# Design review: a minibinder for an antitoxin SocA-like Panacea domain protein

The target is an antitoxin SocA-like Panacea domain-containing protein from Planctomycetota, possibly a single domain of it. Its site spans several helices, the adjoining loops and a short strand bearing a tryptophan.

Target sequence: MDRQQIALKLTIDGLELPFKIDTFYDRLILQKAVYLSQAIGINLGYYYQWYLHGPYCPSLTRDEYAVAVELGQDIDESKGWTLDDVSKDRLKNLKNLIPKVEQKKISRKLELLSSIHFLVSRKQIRCSEANEISNTLKKFEKDFTEEEVREAVRELQEYGLLAR

Starting 70-residue minibinder: QPEISVHIRPLDPSESEEEADRELSERAEARRNSPEGKKLQRLYELLHYFDYSGFPSFSELLRKFFARLF

Backbone model:
């Protein structure tokens, strides 16, 4: 692993997520988890763009595969390293946003959270009402209910990621 | 600007950060330059092609690309 890949592995460990990339949902979960980790101040240097499934970073996918290959060989160089205490505390808090449910439901929730944050941070929507956000997401072919959006906005505000 | 700024340090606080960083960089470079590392680098250049579509498992993807590289 290089330095960025070690920081990535330590970040995912701090969220108490398995470092898995075998399925599409595995990869979506890691993409969105890293997005949210960077949003709370764990700056790993990944640039996100708007893609079919919301915020996506191609260079993160490359690093995920590189790390996963080494882990499959029982090589985990991250075990000799640690994040700073502030970063560890932030990840300890953020992990509570990740539901303990099946992959598909995890990926759906994290896609919604990251999509709202991305669109608001890029000033493409105003954080106001769940129906307006839901309608905007429908324009991007994302079928999230007003209830799901309202809960996601509440959670983002609770975690300091959106203004109240 | 998108630079890595998160701090990582050796787990053992008695270790020199500068020495640990140098050793990490040297091992990472050696692994990239190995025969296996070079094959994986070629696979990584094609990853964007498969990540989009909900394509086969990571294990199946590696098998397909290793077969094509030989």
């Amino acid at each position: 692993m290089d330095r960025q890949q070690i920081a990535l592995k330590l970040t995912i460990d701090g969220l108490e997520l398995p470092f898995k990339i075998d399925t599409f949902y595995d990869r979506l979960i890691l993409q969105k988890a890293v997005y949210l980790s960077q949003a709370i101040g764990i700056n790993l240097g990944y640039y996100y763009q708007w893609y079919l499934h919301g915020p996506y970073c191609p260079s993160l996918t490359r690093d995920e595969y590189a790390v996963a290959v080494e882990l499959g060989q029982d090589i985990d160089e991250s075990k000799g390293w640690t994040l700073d205490d502030v970063s560890k505390d932030r990840l300890k808090n953020l992990k509570n946003l990740i539901p303990k449910v099946e992959q598909k439901k995890i990926s759906r929730k994290l896609e919604l959270l990251s999509s709202i944050h991305f669109l608001v941070s890029r000033k493409q929507i105003r954080c106001s009402e769940a129906n307006e956000i839901s309608n905007t997401l429908k324009k991007f072919e994302k079928d999230f209910t007003e209830e799901e959006v309202r809960e996601a906005v509440r959670e983002l505000q609770e975690y300091g990621l959106l203004a109240r | 600007q998108p630079e890595i700024s998160v701090h990582i340090r050796p787990l053992d606080p008695s270790e020199s950060e500068e020495e640990a960083d140098r050793e990490l960089s040297e091992r990472a470079e050696a692994r990239r330059n190995s025969p296996e590392g070079k094959k994986l680098q070629r696979l990584y250049e094609l990853l964007h092609y498969f990540d989009y579509s909900g394509f086969p498992s990571f294990s199946e993807l590696l098998r397909k690309f290793f077969a094509r590289l030989f």

All structures and effects come from computational prediction, and none is experimentally confirmed. Each trial mutates the baseline, the best binder so far, and is judged against it. Residues belong to the binder unless marked as the target's.

## The strand and the helical contacts

Trial 1, Ile8Asp + Phe58Tyr, is predicted to be deleterious. Ile8, in the binder's strand, nestles among target Arg3, Ile6, Ala7 and Trp81. With aspartate the binder shifts, forming a backbone hydrogen bond to target Gly41 and a salt bridge to target Arg90 while losing its pairing with target Thr82 and Asp84. Position 58 makes no stable contact either way, so the likelier cause is a charge displacing hydrophobic packing.

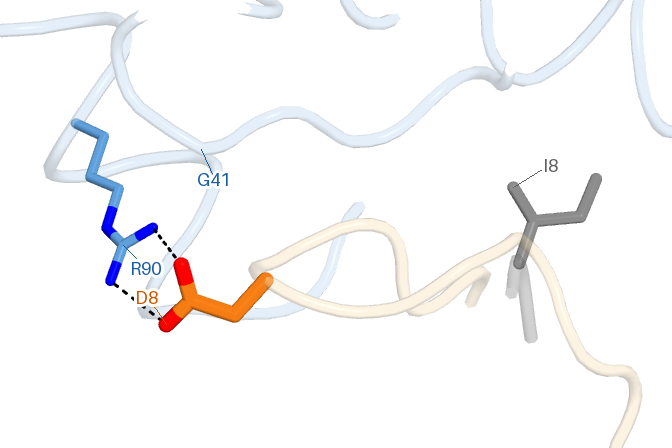
Ile8Asp with target Gly41 and Arg90, the old binder overlaid on the new pose (old side chain gray, new orange, target blue). Dashes in these pictures mark polar contacts in a single prediction; some don't hold up in repeat predictions, and the text doesn't count them.

Trial 2, His48Glu + Glu60Asp, outperforms in silico and becomes the baseline. Neither original residue holds a lasting contact. Glu48 lies against target Pro58, Thr61 and Arg62, pairing with that arginine and hydrogen bonding to target Tyr56. Asp60 meets target Thr23, bonds to the target Phe24 backbone and forms a salt bridge with target Arg27. Both acids appear to complement a positive charge, though their contributions cannot be separated.

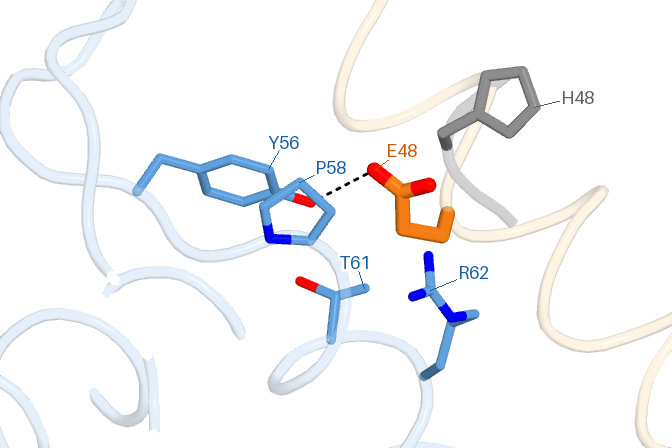
His48Glu with target Tyr56, Pro58, Thr61 and Arg62.

## The N-terminal loop and second helix

Trial 3, Glu3Tyr + His7Arg, underperforms in silico. Position 3 stays peripheral, and Arg7 preserves the backbone hydrogen bond to target Asp84. These contacts leave the decline unexplained, although elsewhere Glu48 loses its bond to target Tyr56.

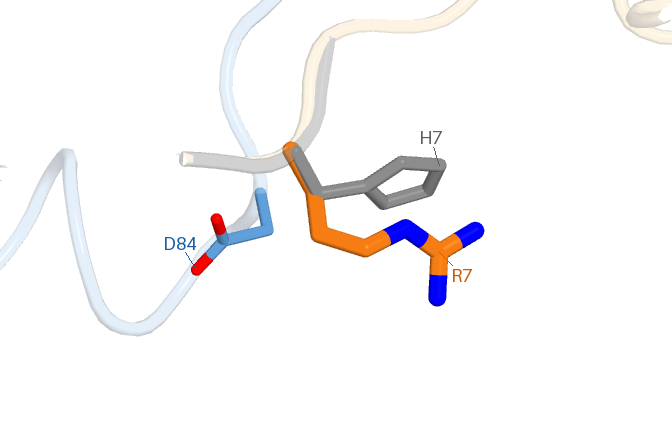
His7Arg with target Asp84.

In trial 4, Glu3Pro + Tyr44Ala, predicted binding is weaker. Tyr44 spreads across target Arg62, Tyr65, Ala66 and Val69, whereas alanine reaches only the arginine and tyrosine. Position 3 merely grazes the target before and after, so losing the broad aromatic ring is the more plausible cause.

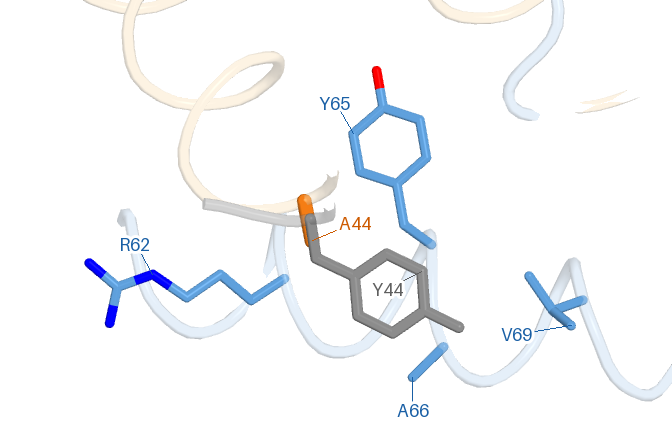
Tyr44Ala with target Arg62, Tyr65, Ala66 and Val69.

## Around target Trp81 and Tyr65

Trial 5, Pro10Phe + Ala20Tyr, is predicted to be strongly deleterious. Pro10 and Ala20 both rest against target Trp81, and the variant cannot be placed reliably. The aromatic replacements may overcrowd a space suited to compact residues.

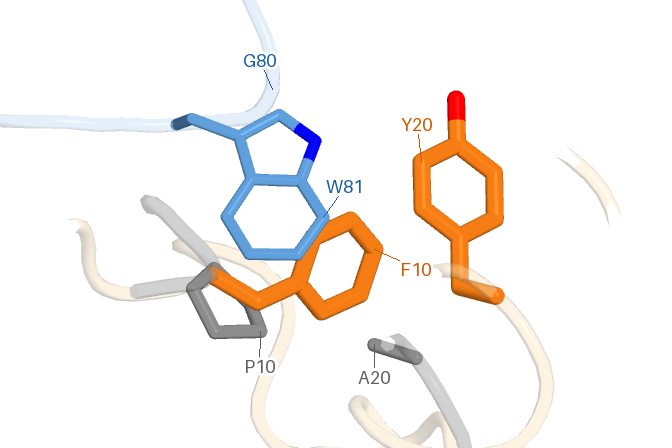
Pro10Phe + Ala20Tyr with target Gly80 and Trp81.

With Asp21Glu + Leu47Glu in trial 6, predicted binding is much weaker. Glu21 retains the salt bridge to target Arg3 and also touches target Trp81. Glu47 stays against target Tyr65 and adds a hydrogen bond, but neighbouring Glu48 loses target Tyr56 and Thr61. Stripping water from a carboxylate where leucine sat may cost more than the new bond repays.

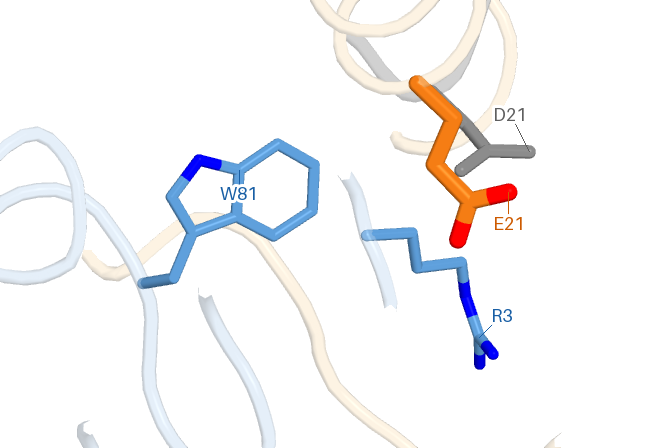
Asp21Glu with target Arg3 and Trp81.

Trial 7, Gln1Ser + Leu11Met, is predicted to be neutral and is not retained. Ser1 gives up contact with target Tyr47. Met11 reproduces leucine's backbone bond to target Gly80 and its packing along target Gly80, Trp81 and Thr82, suggesting that either hydrophobic residue serves.

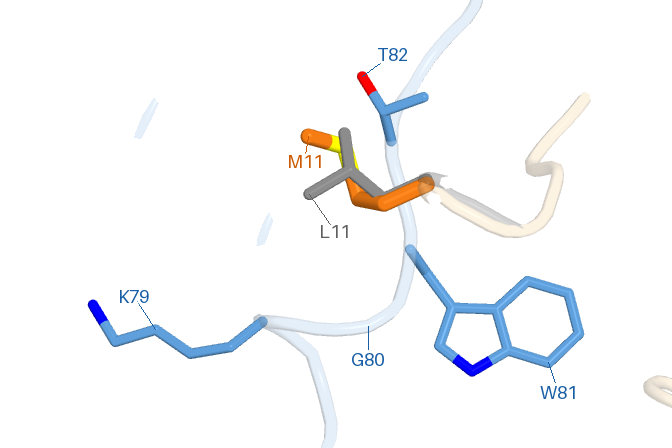
Leu11Met with target Lys79, Gly80, Trp81 and Thr82.

## The helical face and the chain ends

Trial 8, Arg9Ser + Glu48Ile, underperforms in silico. Ser9 keeps the backbone bond to target Thr82 but loses arginine's packing there. Ile48 still covers target Pro58, Thr61 and Arg62, yet cannot form the salt bridge or the hydrogen bond to target Tyr56. This patch probably favors polar pairing, although Ser9 may share responsibility.

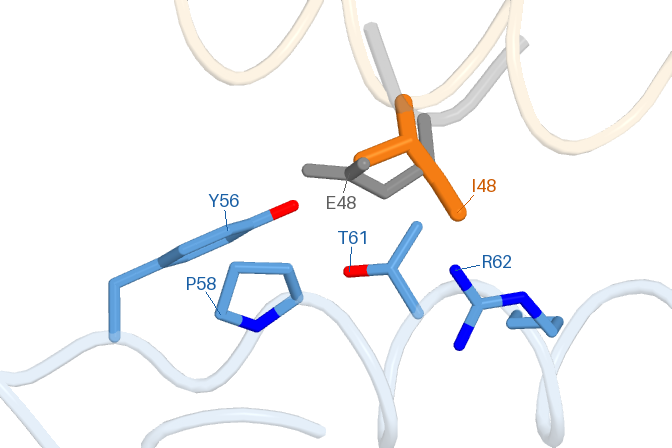
Glu48Ile with target Tyr56, Pro58, Thr61 and Arg62.

Trial 9, Tyr52Ile + Phe70Met, gives weaker predicted binding. Ile52 remains against target Tyr51 and Tyr56, without the backbone hydrogen bond to the former. The terminal Phe70 covers target Ile21, Tyr65, Ala68 and Val69, while methionine only brushes target Val69 and Gln73. A flat ring may fit this hydrophobic surface better than a flexible chain.

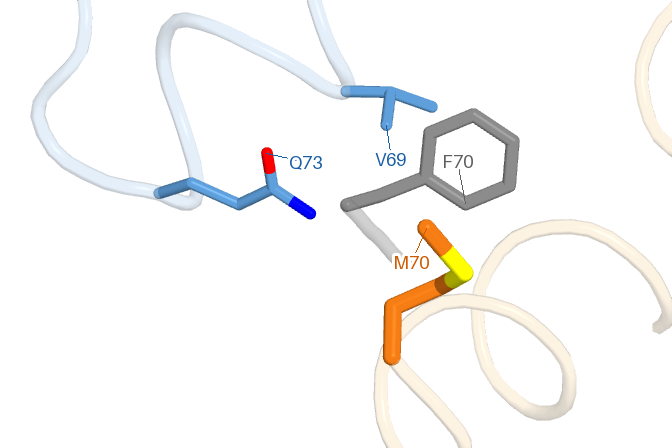
Phe70Met with target Val69 and Gln73, the old binder overlaid on the new pose.

Trial 10, Arg31Val + Tyr52Ile, underperforms by a wide margin in silico. Arg31 forms salt bridges with target Glu70 and Glu77, and the short, uncharged valine engages neither. Ile52 behaves as in trial 9, so the steeper decline points toward the lost charge pairing without isolating it.

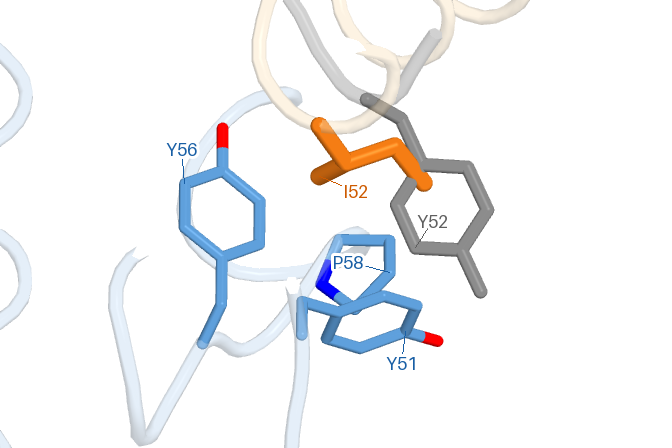
Tyr52Ile with target Tyr51, Tyr56 and Pro58.

In trial 11, Ser5Asn + Leu47Val is predicted to be strongly deleterious. Asn5 keeps the backbone pairing with target Asn43 but trades serine's side-chain hydrogen bond for packing. Val47 falls short of target Tyr65, and Arg31 loses target Glu77. Together with trial 6, this suggests that position 47 needs both leucine's reach and its nonpolar character.

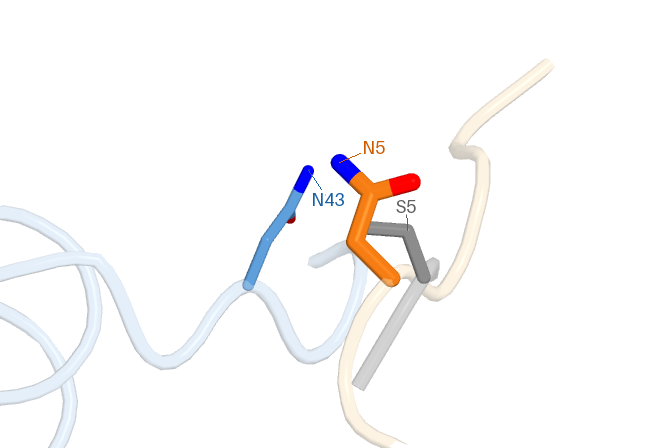
Ser5Asn with target Asn43.

For trial 12, Tyr44Glu + Phe70Ile, predicted binding is weaker. Glu44 gains a hydrogen bond to the target Ala66 backbone but loses target Val69. Ile70 leaves phenylalanine's hydrophobic patch and only skims target Gln73. As in trials 4 and 9, reduced aromatic coverage is a plausible explanation.

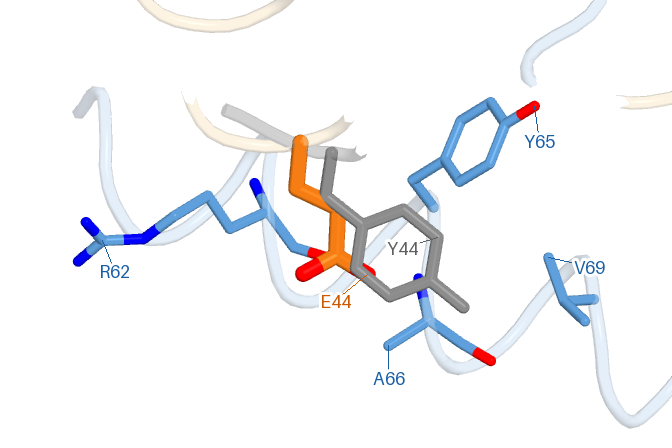
Tyr44Glu with target Arg62, Tyr65, Ala66 and Val69.

## Around target Arg3 and Arg27

Trial 13, Leu24Glu + Asp60Tyr, severely underperforms in silico and yields no dependable binding geometry. In the baseline, Leu24 sits against target Arg3, Ile6 and Trp81, and Asp60 pairs with target Arg27. Charging the hydrophobic cluster, removing the salt bridge, or both could account for the result.

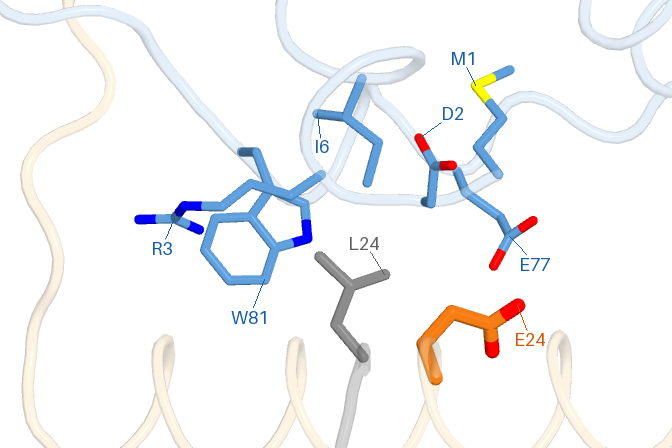
Leu24Glu overlaid on the earlier pose, with target Met1, Asp2, Arg3, Ile6, Glu77 and Trp81.

Trial 14, Ile4Met + Tyr52Ser, is predicted to be beneficial, and both mutations enter the baseline. Met4 keeps isoleucine's contacts with target Gln4 and Leu44 and extends to target Arg3 and Ala7. Nearby, the Glu3 backbone gains a hydrogen bond to target Asn43. Ser52 still touches target Tyr51 and Tyr56 but lacks the earlier backbone bond. Methionine's longer reach is a reasonable explanation, though neither mutation is tested alone.

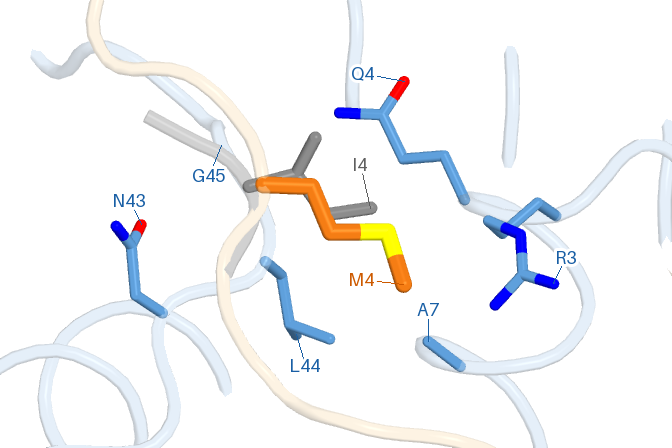
Ile4Met with target Arg3, Gln4, Ala7, Asn43, Leu44 and Gly45.

Trial 15, Asp51Glu + Ser59Ala, leaves predicted binding about level, so the baseline stands. Glu51 preserves the contact with target Phe24 and the salt bridge to target Arg27, adding a hydrogen bond to target Tyr65. Position 59 remains marginal. Either acid appears adequate at position 51.

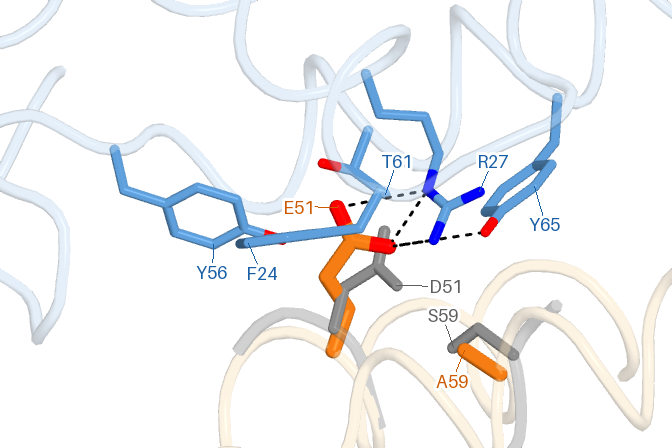
Asp51Glu + Ser59Ala with target Phe24, Arg27, Tyr56, Thr61 and Tyr65.

## The segment along target Asn43

In trial 16, Gln1Asn + Ser5Asp is predicted to be neutral and is not carried forward. Position 1 exchanges a glancing contact with target Tyr47 for a hydrogen bond to target Gln4. Asp5 loses the side-chain bond to target Asn43 but keeps the backbone pairing, which may matter more.

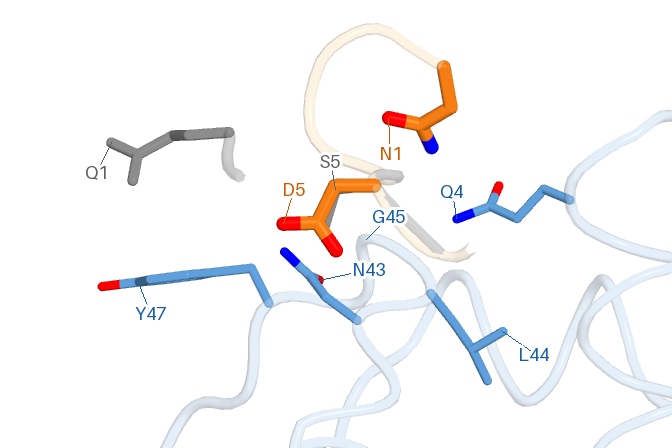
Gln1Asn + Ser5Asp with target Gln4, Asn43, Leu44, Gly45 and Tyr47.

Trial 17, Ser5Asp + Ile8Leu, roughly matches the baseline in silico and does not replace it. Asp5 behaves as before. Leu8 loses target Ala7 but stays against target Arg3, Ile6 and Trp81. Set beside trial 1, this suggests that hydrophobicity matters more than branching at position 8.

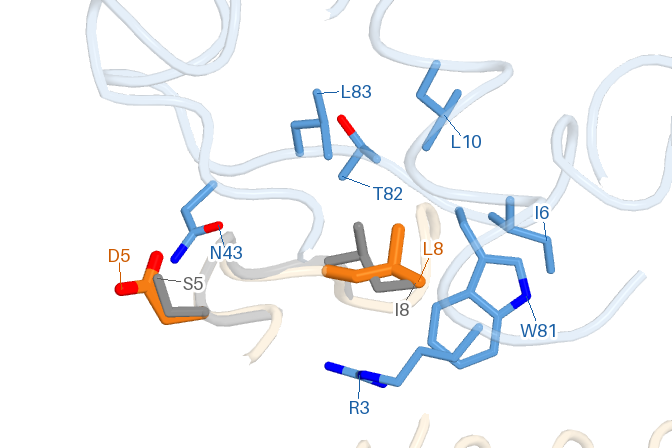
Ser5Asp + Ile8Leu with target Arg3, Ile6, Leu10, Asn43, Trp81, Thr82 and Leu83.

## The whole interface

The best design comes from trial 14 and carries Ile4Met + His48Glu + Tyr52Ser + Glu60Asp. It far outperforms the starting binder in silico, with a confidently predicted interface.

Final sequence: QPEMSVHIRPLDPSESEEEADRELSERAEARRNSPEGKKLQRLYELLEYFDSSGFPSFSDLLRKFFARLF

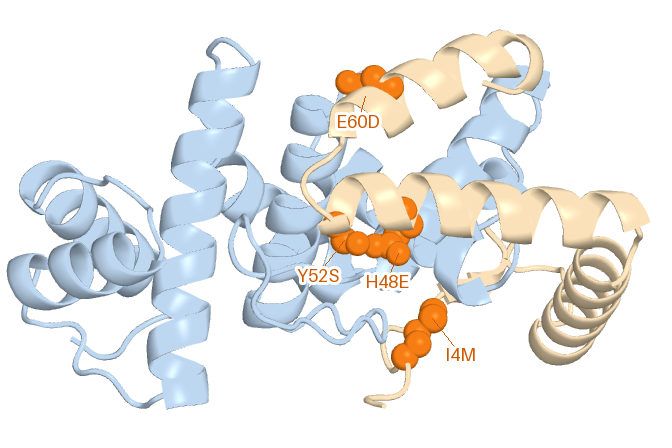
The final complex, with the target pale blue, the binder pale orange and side chains that differ from the start as orange spheres.

Because mutations come in pairs, preferences at single positions remain inferences. The predictions favor an extended N-terminal segment whose backbone pairs with target Asn43, Gly80, Thr82 and Asp84. They favor hydrophobic side chains at binder positions 4, 8, 11 and 24, with methionine at 4, and compact residues at 10 and 20 beside target Trp81.

Across the helices, they favor matched charges: Arg31 facing target Glu70, Glu48 facing target Arg62, and Asp60 plus either acid at 51 facing target Arg27. Around target Tyr65, they favor leucine at 47 and aromatic rings at 44 and 70. Binder positions 1, 5 and 59 appear more permissive, and 52 accommodates serine.

The predictions argue against acids at 8, 24 or 47, bulky rings at 10 and 20, smaller side chains at 44, 47 or 70, and uncharged replacements at 31, 48 or 60.